# Replacements in a helical minibinder against a thioredoxin-like fold domain

One leucine stands out on this target surface: it lies at the start of a helix, and the binder meets it from several sides. The target is a thioredoxin-like fold domain-containing protein from unclassified Gammaproteobacteria.

Target sequence: MHIRFVKKIKADGNPCRKCIEVEQRLKDAGLLSRIDQIVIADETDLQSEGMRLAREYKVETAPFFIVENDAGETMVYTIFLKFLKEVLQPELTQKHHVSS

Starting design: GSNAFARLFGEDDRRLAIMAANLLLDNYEVLRSYYERARREFRLSEREYRIFFRAFFRRRFPRHLRGLSREERERLLDIMSEILMDMLFQEPF

A model of the two together, with the target as the first chain:
Amino acid sequence: MHIRFVKKIKADGNPCRKCIEVEQRLKDAGLLSRIDQIVIADETDLQSEGMRLAREYKVETAPFFIVENDAGETMVYTIFLKFLKEVLQPELTQKHHVSS
Amino acid sequence: GSNAFARLFGEDDRRLAIMAANLLLDNYEVLRSYYERARREFRLSEREYRIFFRAFFRRRFPRHLRGLSREERERLLDIMSEILMDMLFQEPF
């Protein structure tokens, strides 16, 4: 499983407020290590990788998560709580599939 | 093993946090509609909306509160109020 965390950087150089809050919650819980890559959506650069991903997946909010499973399927999560429930909470269930 | 909800809310609240997440996500559209209306029409502060949400949830979803002790019910509503404001609603680009 491969997890990308897409953060929006505002024109003033600071991450968006929700991006800061989500990243801090992940850090405080020791879950930031579950993120394989942080991708920057620079609002002043429409060609930044994060802005390109937002257009590709038709995402209108930040931050968001792009999750690729071992079968090559891609899921996009724009709601942090849903990402926690569907990707991070079922670790034991996913361990069963991974370990075999 | 370690669970994401246990890490975010503590092991003692793990069960209630998972229950809270399921209830909020299962009812996302209704909750979002009420939040948007509260912001636009009533200009509620975050604290005021947490109070409104607790009363609203008790009235709208009483079955999901059955079987819980009073302490569990209040803790569940506290967790849901925290999640609602911090983890459920997003910011547009």

That leucine is target Leu81. Around it lie nonpolar residues (Phe80, Leu84, Leu88) and charged ones (Arg25, Lys85). Helices 1, 2 and 5 of the binder cover this area, while its C-terminal tail runs past target Lys18 and ends with Phe93 in a pocket lined by Ala41, Met51, Ala54 and Phe64.

Structures and binding effects alike were computed, not measured, so whether any design really binds is unknown. Each mutant was compared with the reference, the best design so far. Replacements were carried forward only when predicted binding improved; otherwise the reference stayed unchanged.

## Arg7 to Thr with Asn22 to Trp

The Arg7 to Thr, Asn22 to Trp mutant was predicted to lose much of its affinity for the target. In helix 1, Arg7 had hydrogen-bonded through its side chain to the backbone of target Ala29 and Gly30; in helix 2, Asn22 had bonded to target Lys85. Neither new residue was placed reliably. Threonine is probably too short to replace the arginine, but the two effects cannot be separated.

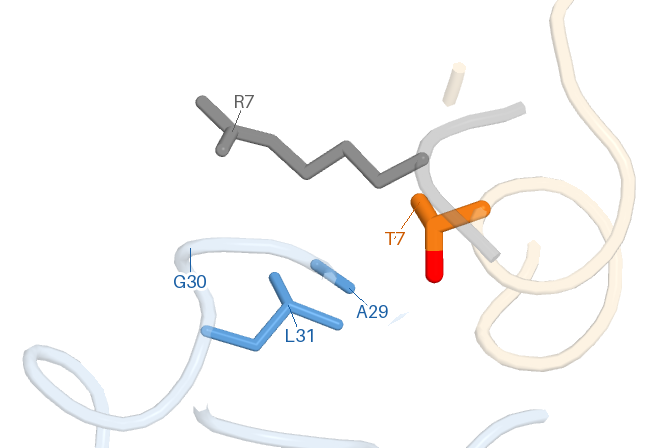
Arg7 to Thr near target Ala29, Gly30 and Leu31, with the mutant laid onto the earlier pose (old side chain gray, new one orange, target blue). In every panel, a dashed line is a polar contact in that particular model; a bond that most other predictions lack is treated as absent in the text.

## Glu91 to Arg with Pro92 to Gln

Glu91 to Arg and Pro92 to Gln on the binder: predicted binding was down versus the reference. In the C-terminal tail, Glu91 had formed a salt bridge with target Arg17 and a side-chain hydrogen bond to the backbone of Lys18. Arg91 held no lasting contact, and residue 92 was marginal before and after. A positive charge facing Arg17 and Lys18 is a likely cause.

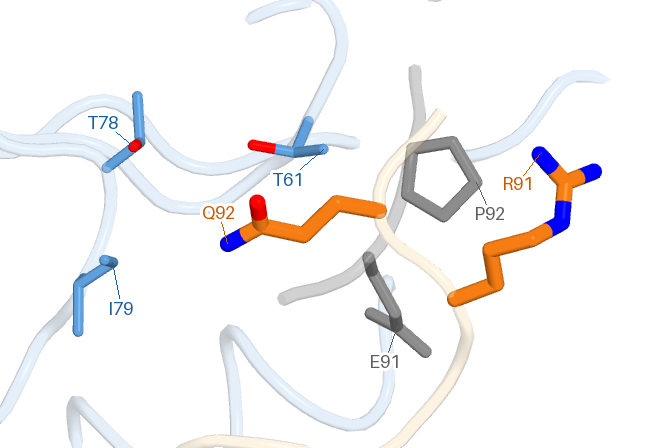
Glu91 to Arg and Pro92 to Gln near target Thr61, Thr78 and Ile79, with the old binder laid onto the new pose.

## Asp86 to Glu with Gln90 to Asn

With Asp86 to Glu and Gln90 to Asn introduced, the predicted verdict for binding was impairment. In helix 5, Glu86 kept both the salt bridge with target Arg25 and the backbone hydrogen bond to Lys18. In the tail, Asn90 kept Thr61 but exchanged Ile79 for a hydrogen bond to the backbone of Thr78. The pose shifted, and Phe5 left Lys85 and Gln89 while gaining Arg25 and Phe80. These contacts do not clearly explain the result.

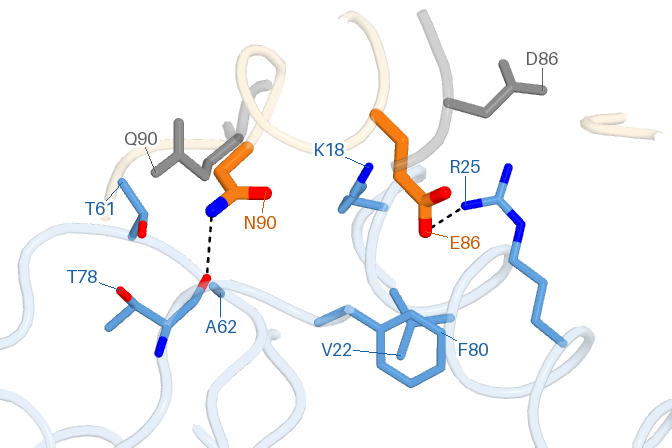
Gln90 to Asn and Asp86 to Glu, with target Lys18, Arg25, Thr61 and Thr78 among the residues drawn.

## Asn22 to Ser

On the matter of Asn22 to Ser, predicted binding suffered heavily. The helix 2 asparagine had hydrogen-bonded to target Lys85; the serine made no stable contact. Serine is also polar but shorter, so it may not reach the lysine. Nearby, Phe5 and Ile18 also lost target Gln89.

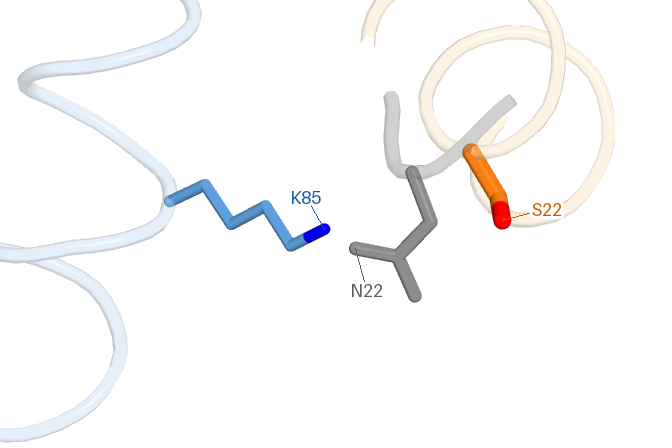
Asn22 to Ser near target Lys85.

## Glu82 to Arg

When Glu82 to Arg was introduced into the binder, binding to the target was predicted to weaken. Glu82, in helix 5, had formed a salt bridge with target Arg25, and Arg82 found no settled partner. The likely reason is charge: an attraction became a repulsion.

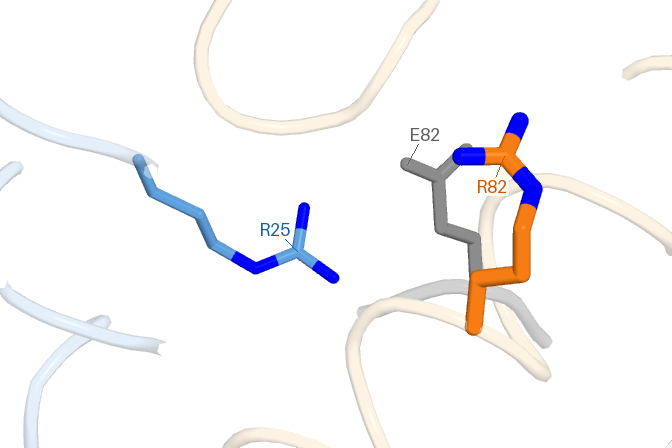
Glu82 to Arg near target Arg25.

## Phe5 to Trp with Leu25 to Ala

The Phe5 to Trp, Leu25 to Ala mutant was predicted to lose much of its affinity for the target. Phe5, in helix 1, had covered target Leu81, Leu84, Lys85 and Gln89, while Leu25, in helix 2, had rested against Leu81, Lys82 and Lys85. The model placed neither replacement with confidence. Alanine offers less nonpolar surface than leucine, which may have contributed, but the pair leaves the share of each unknown.

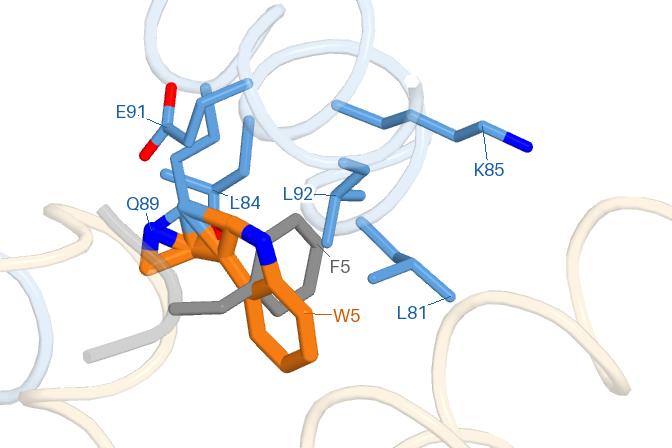
Phe5 to Trp, with target Leu81, Leu84, Lys85 and Gln89 among the residues drawn.

## Arg7 to Leu

Arg7 to Leu on the binder: predicted binding was far down versus the reference. Here the arginine was replaced alone, with its hydrogen bonds to the backbone of target Ala29 and Gly30 at stake. The leucine's position was uncertain. Its nonpolar side chain cannot form such bonds, a plausible reason for the loss.

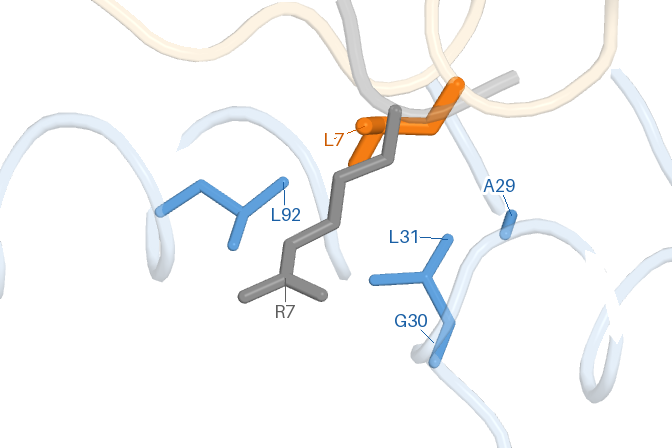
Arg7 to Leu near target Ala29, Gly30, Leu31 and Leu92.

## Ala4 to Ser with Phe89 to Leu

With Ala4 to Ser and Phe89 to Leu introduced, the predicted verdict for binding was severe impairment. Ala4, in helix 1, had touched target Leu88; Phe89, in the tail, had contributed a backbone hydrogen bond to Lys18. Both new residues were poorly defined. A polar serine is probably less at home beside Leu88, though the effect of Phe89 to Leu remains entangled with it.

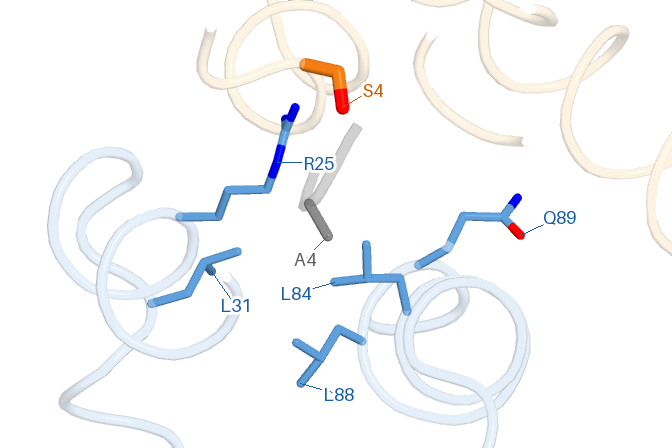
Ala4 to Ser, with target Leu84, Leu88 and Gln89 among the residues drawn, and the mutant laid onto the earlier pose.

## Ser2 to Glu with Leu25 to Phe

On the matter of Ser2 to Glu and Leu25 to Phe, predicted binding suffered. Phe25 kept the leucine's contacts with target Leu81, Lys82 and Lys85, and Glu2, near the N-terminus, only grazed Pro90. Phe5 and Ile18 moved off Gln89, but other contacts were gained. The contacts do not settle the cause.

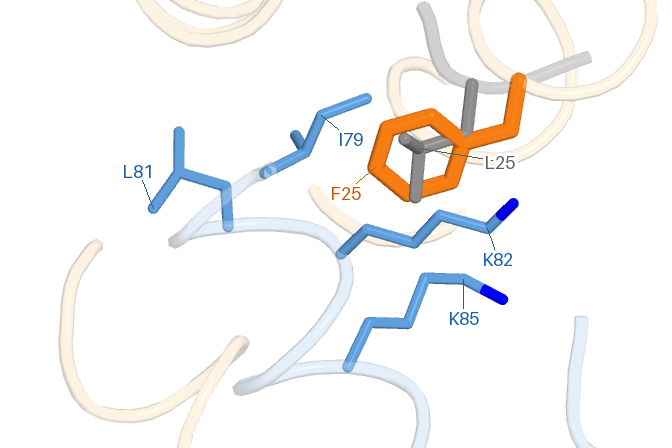
Leu25 to Phe near target Ile79, Leu81, Lys82 and Lys85.

## Leu88 to Asp with Phe89 to Met

When Leu88 to Asp and Phe89 to Met were introduced into the binder, binding to the target was predicted to weaken greatly. Leu88, in helix 5, had rested on target Leu81; Asp88 merely brushed Lys18. Met89 gave up the backbone hydrogen bond to Lys18 yet reached Val22, Pro63, Phe65, Thr78, Ile79 and Phe80. Those new contacts did not rescue the prediction, perhaps because a charge replaced a nonpolar side chain beside Leu81.

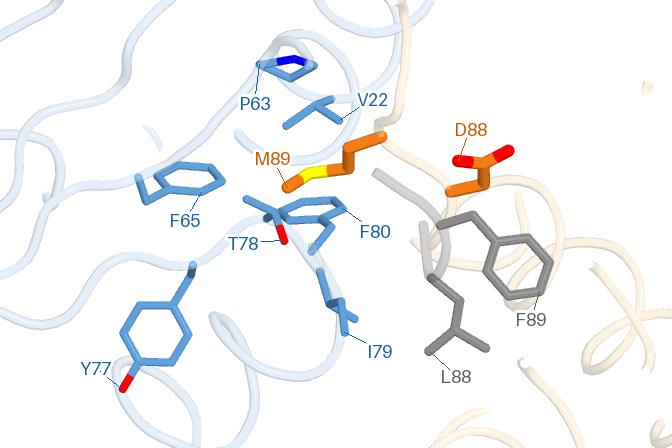
Phe89 to Met and Leu88 to Asp, with target Val22, Pro63, Phe65 and Ile79 among the residues drawn, and the old binder laid onto the new pose.

## Ile18 to Val with Glu91 to Asp

The Ile18 to Val, Glu91 to Asp mutant was predicted to lose much of its affinity for the target. Ile18, in helix 2, had touched target Gln89, and Glu91 had engaged Arg17 and Lys18. Neither replacement was confidently placed. Aspartate keeps the negative charge but is shorter, so reach may matter at position 91; the valine's part is unresolved.

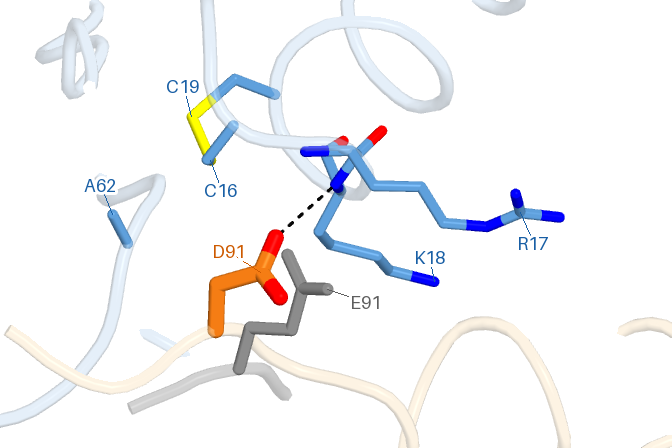
Glu91 to Asp, with target Arg17, Lys18 and Ala62 among the residues drawn.

## Ala21 to Gly

Ala21 to Gly on the binder: predicted binding was far down versus the reference. Ala21, in helix 2, had made a small nonpolar contact with target Leu81, and the glycine was not reliably positioned. Glycine lacks the methyl group, but losing so small a contact hardly accounts for so large a drop.

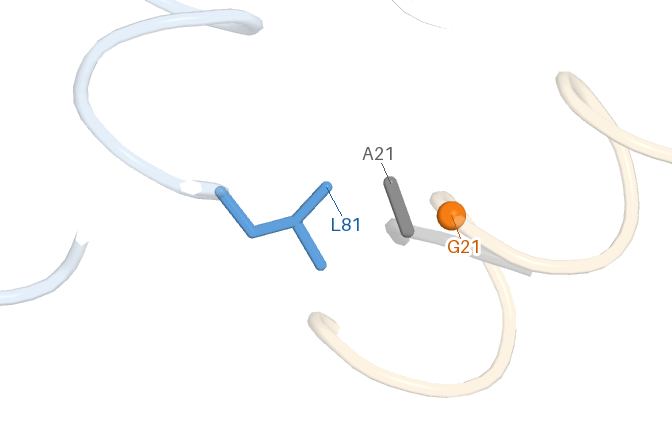
Ala21 to Gly near target Leu81.

## Arg7 to His with Met87 to Glu

With Arg7 to His and Met87 to Glu introduced, the predicted verdict for binding was severe impairment. Met87, in helix 5, had lain against target Arg25, Phe80, Leu81 and Leu84, while Arg7 had held the Ala29 and Gly30 backbone. Both new side chains were uncertain in the model. Glutamate places a charge among largely nonpolar neighbors, a probable handicap, though the histidine may share the blame.

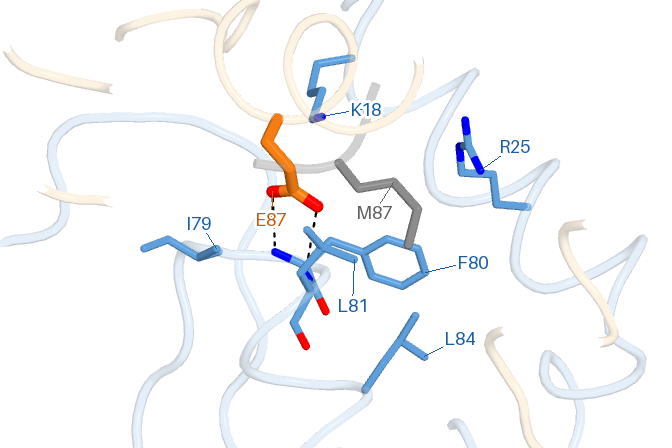
Met87 to Glu, with target Arg25, Phe80, Leu81 and Leu84 among the residues drawn.

## Leu8 to Ile

On the matter of Leu8 to Ile, predicted binding improved, and this mutant became the reference. In helix 1, Leu8 had met target Arg25, Ala29 and Leu84; Ile8 kept these and added Leu26, Leu31 and Phe80. The two side chains are equally nonpolar, so the branched shape of isoleucine probably suits this surface better. Ala4 also gained a backbone hydrogen bond to Gln89.

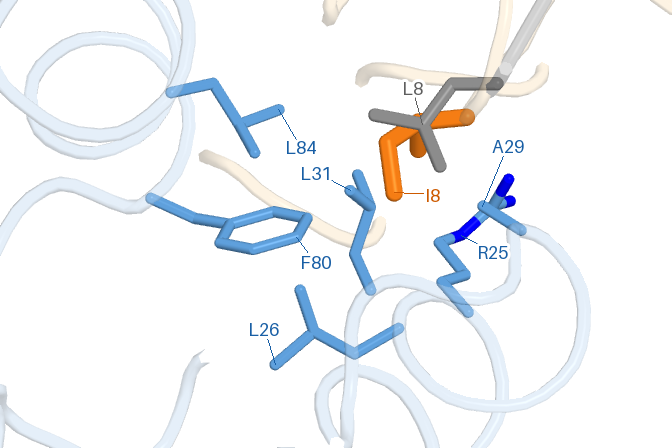
Leu8 to Ile near target Arg25, Leu26, Ala29, Leu31, Phe80 and Leu84.

## Arg7 to Ser

When Arg7 to Ser was introduced into the binder, binding to the target was predicted to weaken greatly. In the new reference, Arg7 hydrogen-bonded to the backbone of target Ala29 and lay along Leu31 and Leu92, despite the like charge of nearby Arg34. Ser7 kept only a contact with Ala29, probably because it is much shorter. Restored bonds from Asn22 to Lys85 and from Glu82 to Arg25 did not compensate.

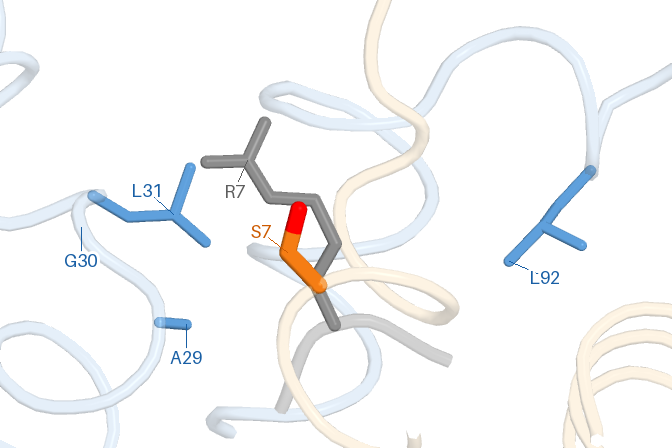
Arg7 to Ser near target Ala29, Gly30, Leu31 and Leu92.

## Met87 to Arg with Phe93 to Leu

The Met87 to Arg, Phe93 to Leu mutant was predicted to lose much of its affinity for the target. Arg87 left Leu81 and only skimmed Lys18. At the end of the tail, Leu93 still paired with Glu60 through its backbone but lost Ala41, Met51, Ala54, Val59 and Phe64. Leucine is smaller than phenylalanine and not aromatic, so it likely fills the pocket less well; the arginine's share is not isolated.

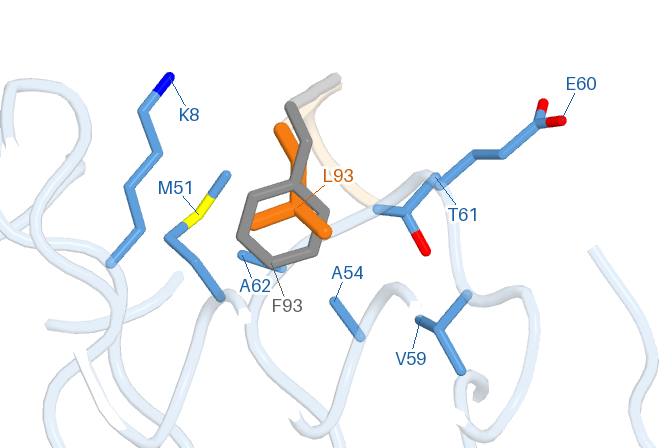
Phe93 to Leu, with target Lys8, Met51, Ala54, Val59 and Glu60 among the residues drawn.

## Ala4 to Val with Ile8 to Val

Ala4 to Val and Ile8 to Val on the binder: predicted binding was up versus the reference, and both were carried forward. Val4 kept target Leu84 and Gln89 and added Leu92. Val8 kept Arg25, Phe80 and Leu84 but released Leu26, Ala29 and Leu31. The larger nonpolar side chain at position 4 may have helped, though the pair was not separated.

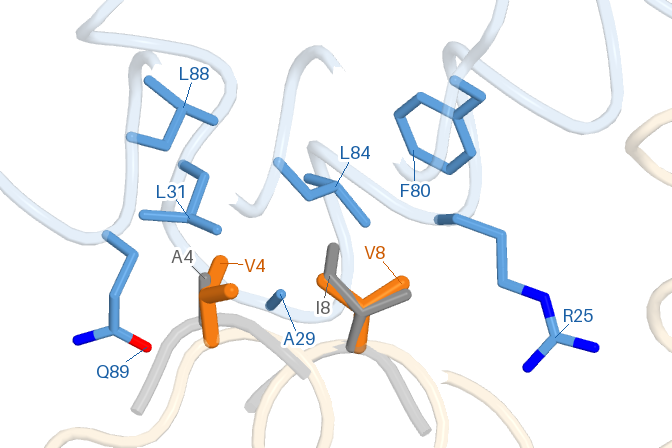
Ile8 to Val and Ala4 to Val, with target Arg25, Phe80, Leu84 and Gln89 among the residues drawn.

## Glu46 to Asp with Asp86 to Phe

With Glu46 to Asp and Asp86 to Phe introduced, the predicted verdict for binding was improvement, and the mutant became the reference. Glu46, in helix 3, had made only slight contact with target Arg17, and Asp46 made none. Asp86 had a salt bridge with Arg17 but sat near the like-charged Glu21. Phe86 instead covered Glu21, Val22, Arg25 and Phe80, and its backbone bonded with Phe80 and Leu81. An aromatic side chain probably suits Val22 and Phe80 better, though Glu46 to Asp was not tested apart.

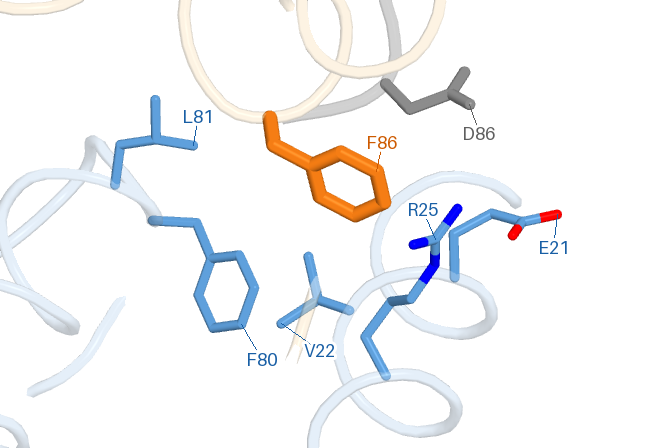
Asp86 to Phe near target Glu21, Val22, Arg25, Phe80 and Leu81, with the old binder laid onto the new pose.

## Ala21 to Gly in the Phe86 background

On the matter of Ala21 to Gly, predicted binding suffered. Residue 21 made only light contact with target Leu81 both before and after. Elsewhere, Met85 lost its backbone hydrogen bond to Lys18 and Phe86 lost one with Phe80, while Asn22 regained Lys85. Why a change at position 21 should do this is not evident from the contacts.

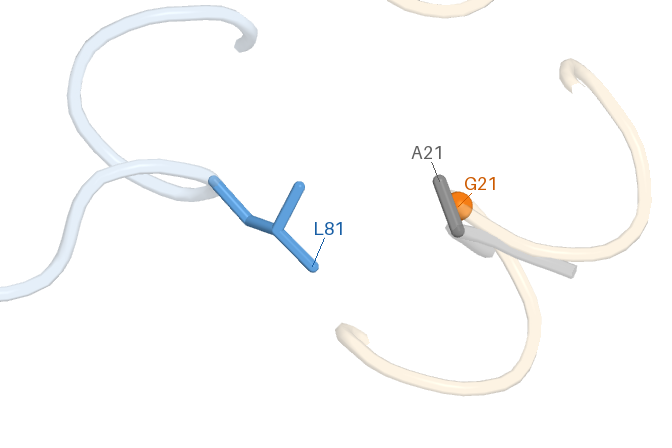
Ala21 to Gly near target Leu81.

## The resulting design

The best design overall carried Val4, Val8, Asp46 and Phe86, and was predicted to bind far better than the starting design.

Final design: GSNVFARVFGEDDRRLAIMAANLLLDNYEVLRSYYERARREFRLSDREYRIFFRAFFRRRFPRHLRGLSREERERLLDIMSEILMFMLFQEPF

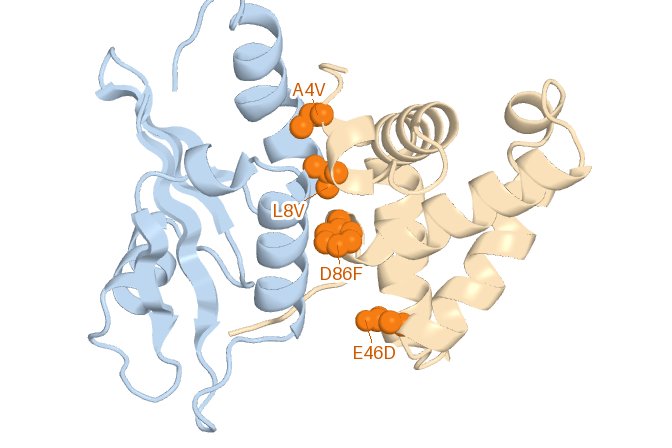
The whole final complex, with the target pale blue, the binder pale orange and the side chains that differ from the start shown as orange spheres.

## What this target wants from a binder

The predictions favor a nonpolar helix 1 face with one arginine in it. Position 8 favored branched side chains, isoleucine over leucine, with valine also accepted alongside Val4. Position 4 appeared to favor a small nonpolar residue over serine, although every change there came with another. Arg7 is the clearest requirement: threonine, leucine, histidine and serine all came with large predicted losses, two of them as lone replacements.

In helix 2, Ala21 and Asn22 are best left alone. Glycine at 21 was unfavorable in both backgrounds, and serine at 22 was strongly so. The Asn22 bond to target Lys85 is absent from the final model, however, so it cannot be the whole story.

In helix 5, positions 87 and 88 seem to need nonpolar side chains against target Leu81, and charges there are best avoided. Phenylalanine at 86 looks favorable over Val22 and Phe80. In the tail, Glu91 suits the positive target residues Arg17 and Lys18, and Phe93 suits its pocket. Most evidence for helix 5 and the tail comes from paired replacements, so these preferences remain provisional.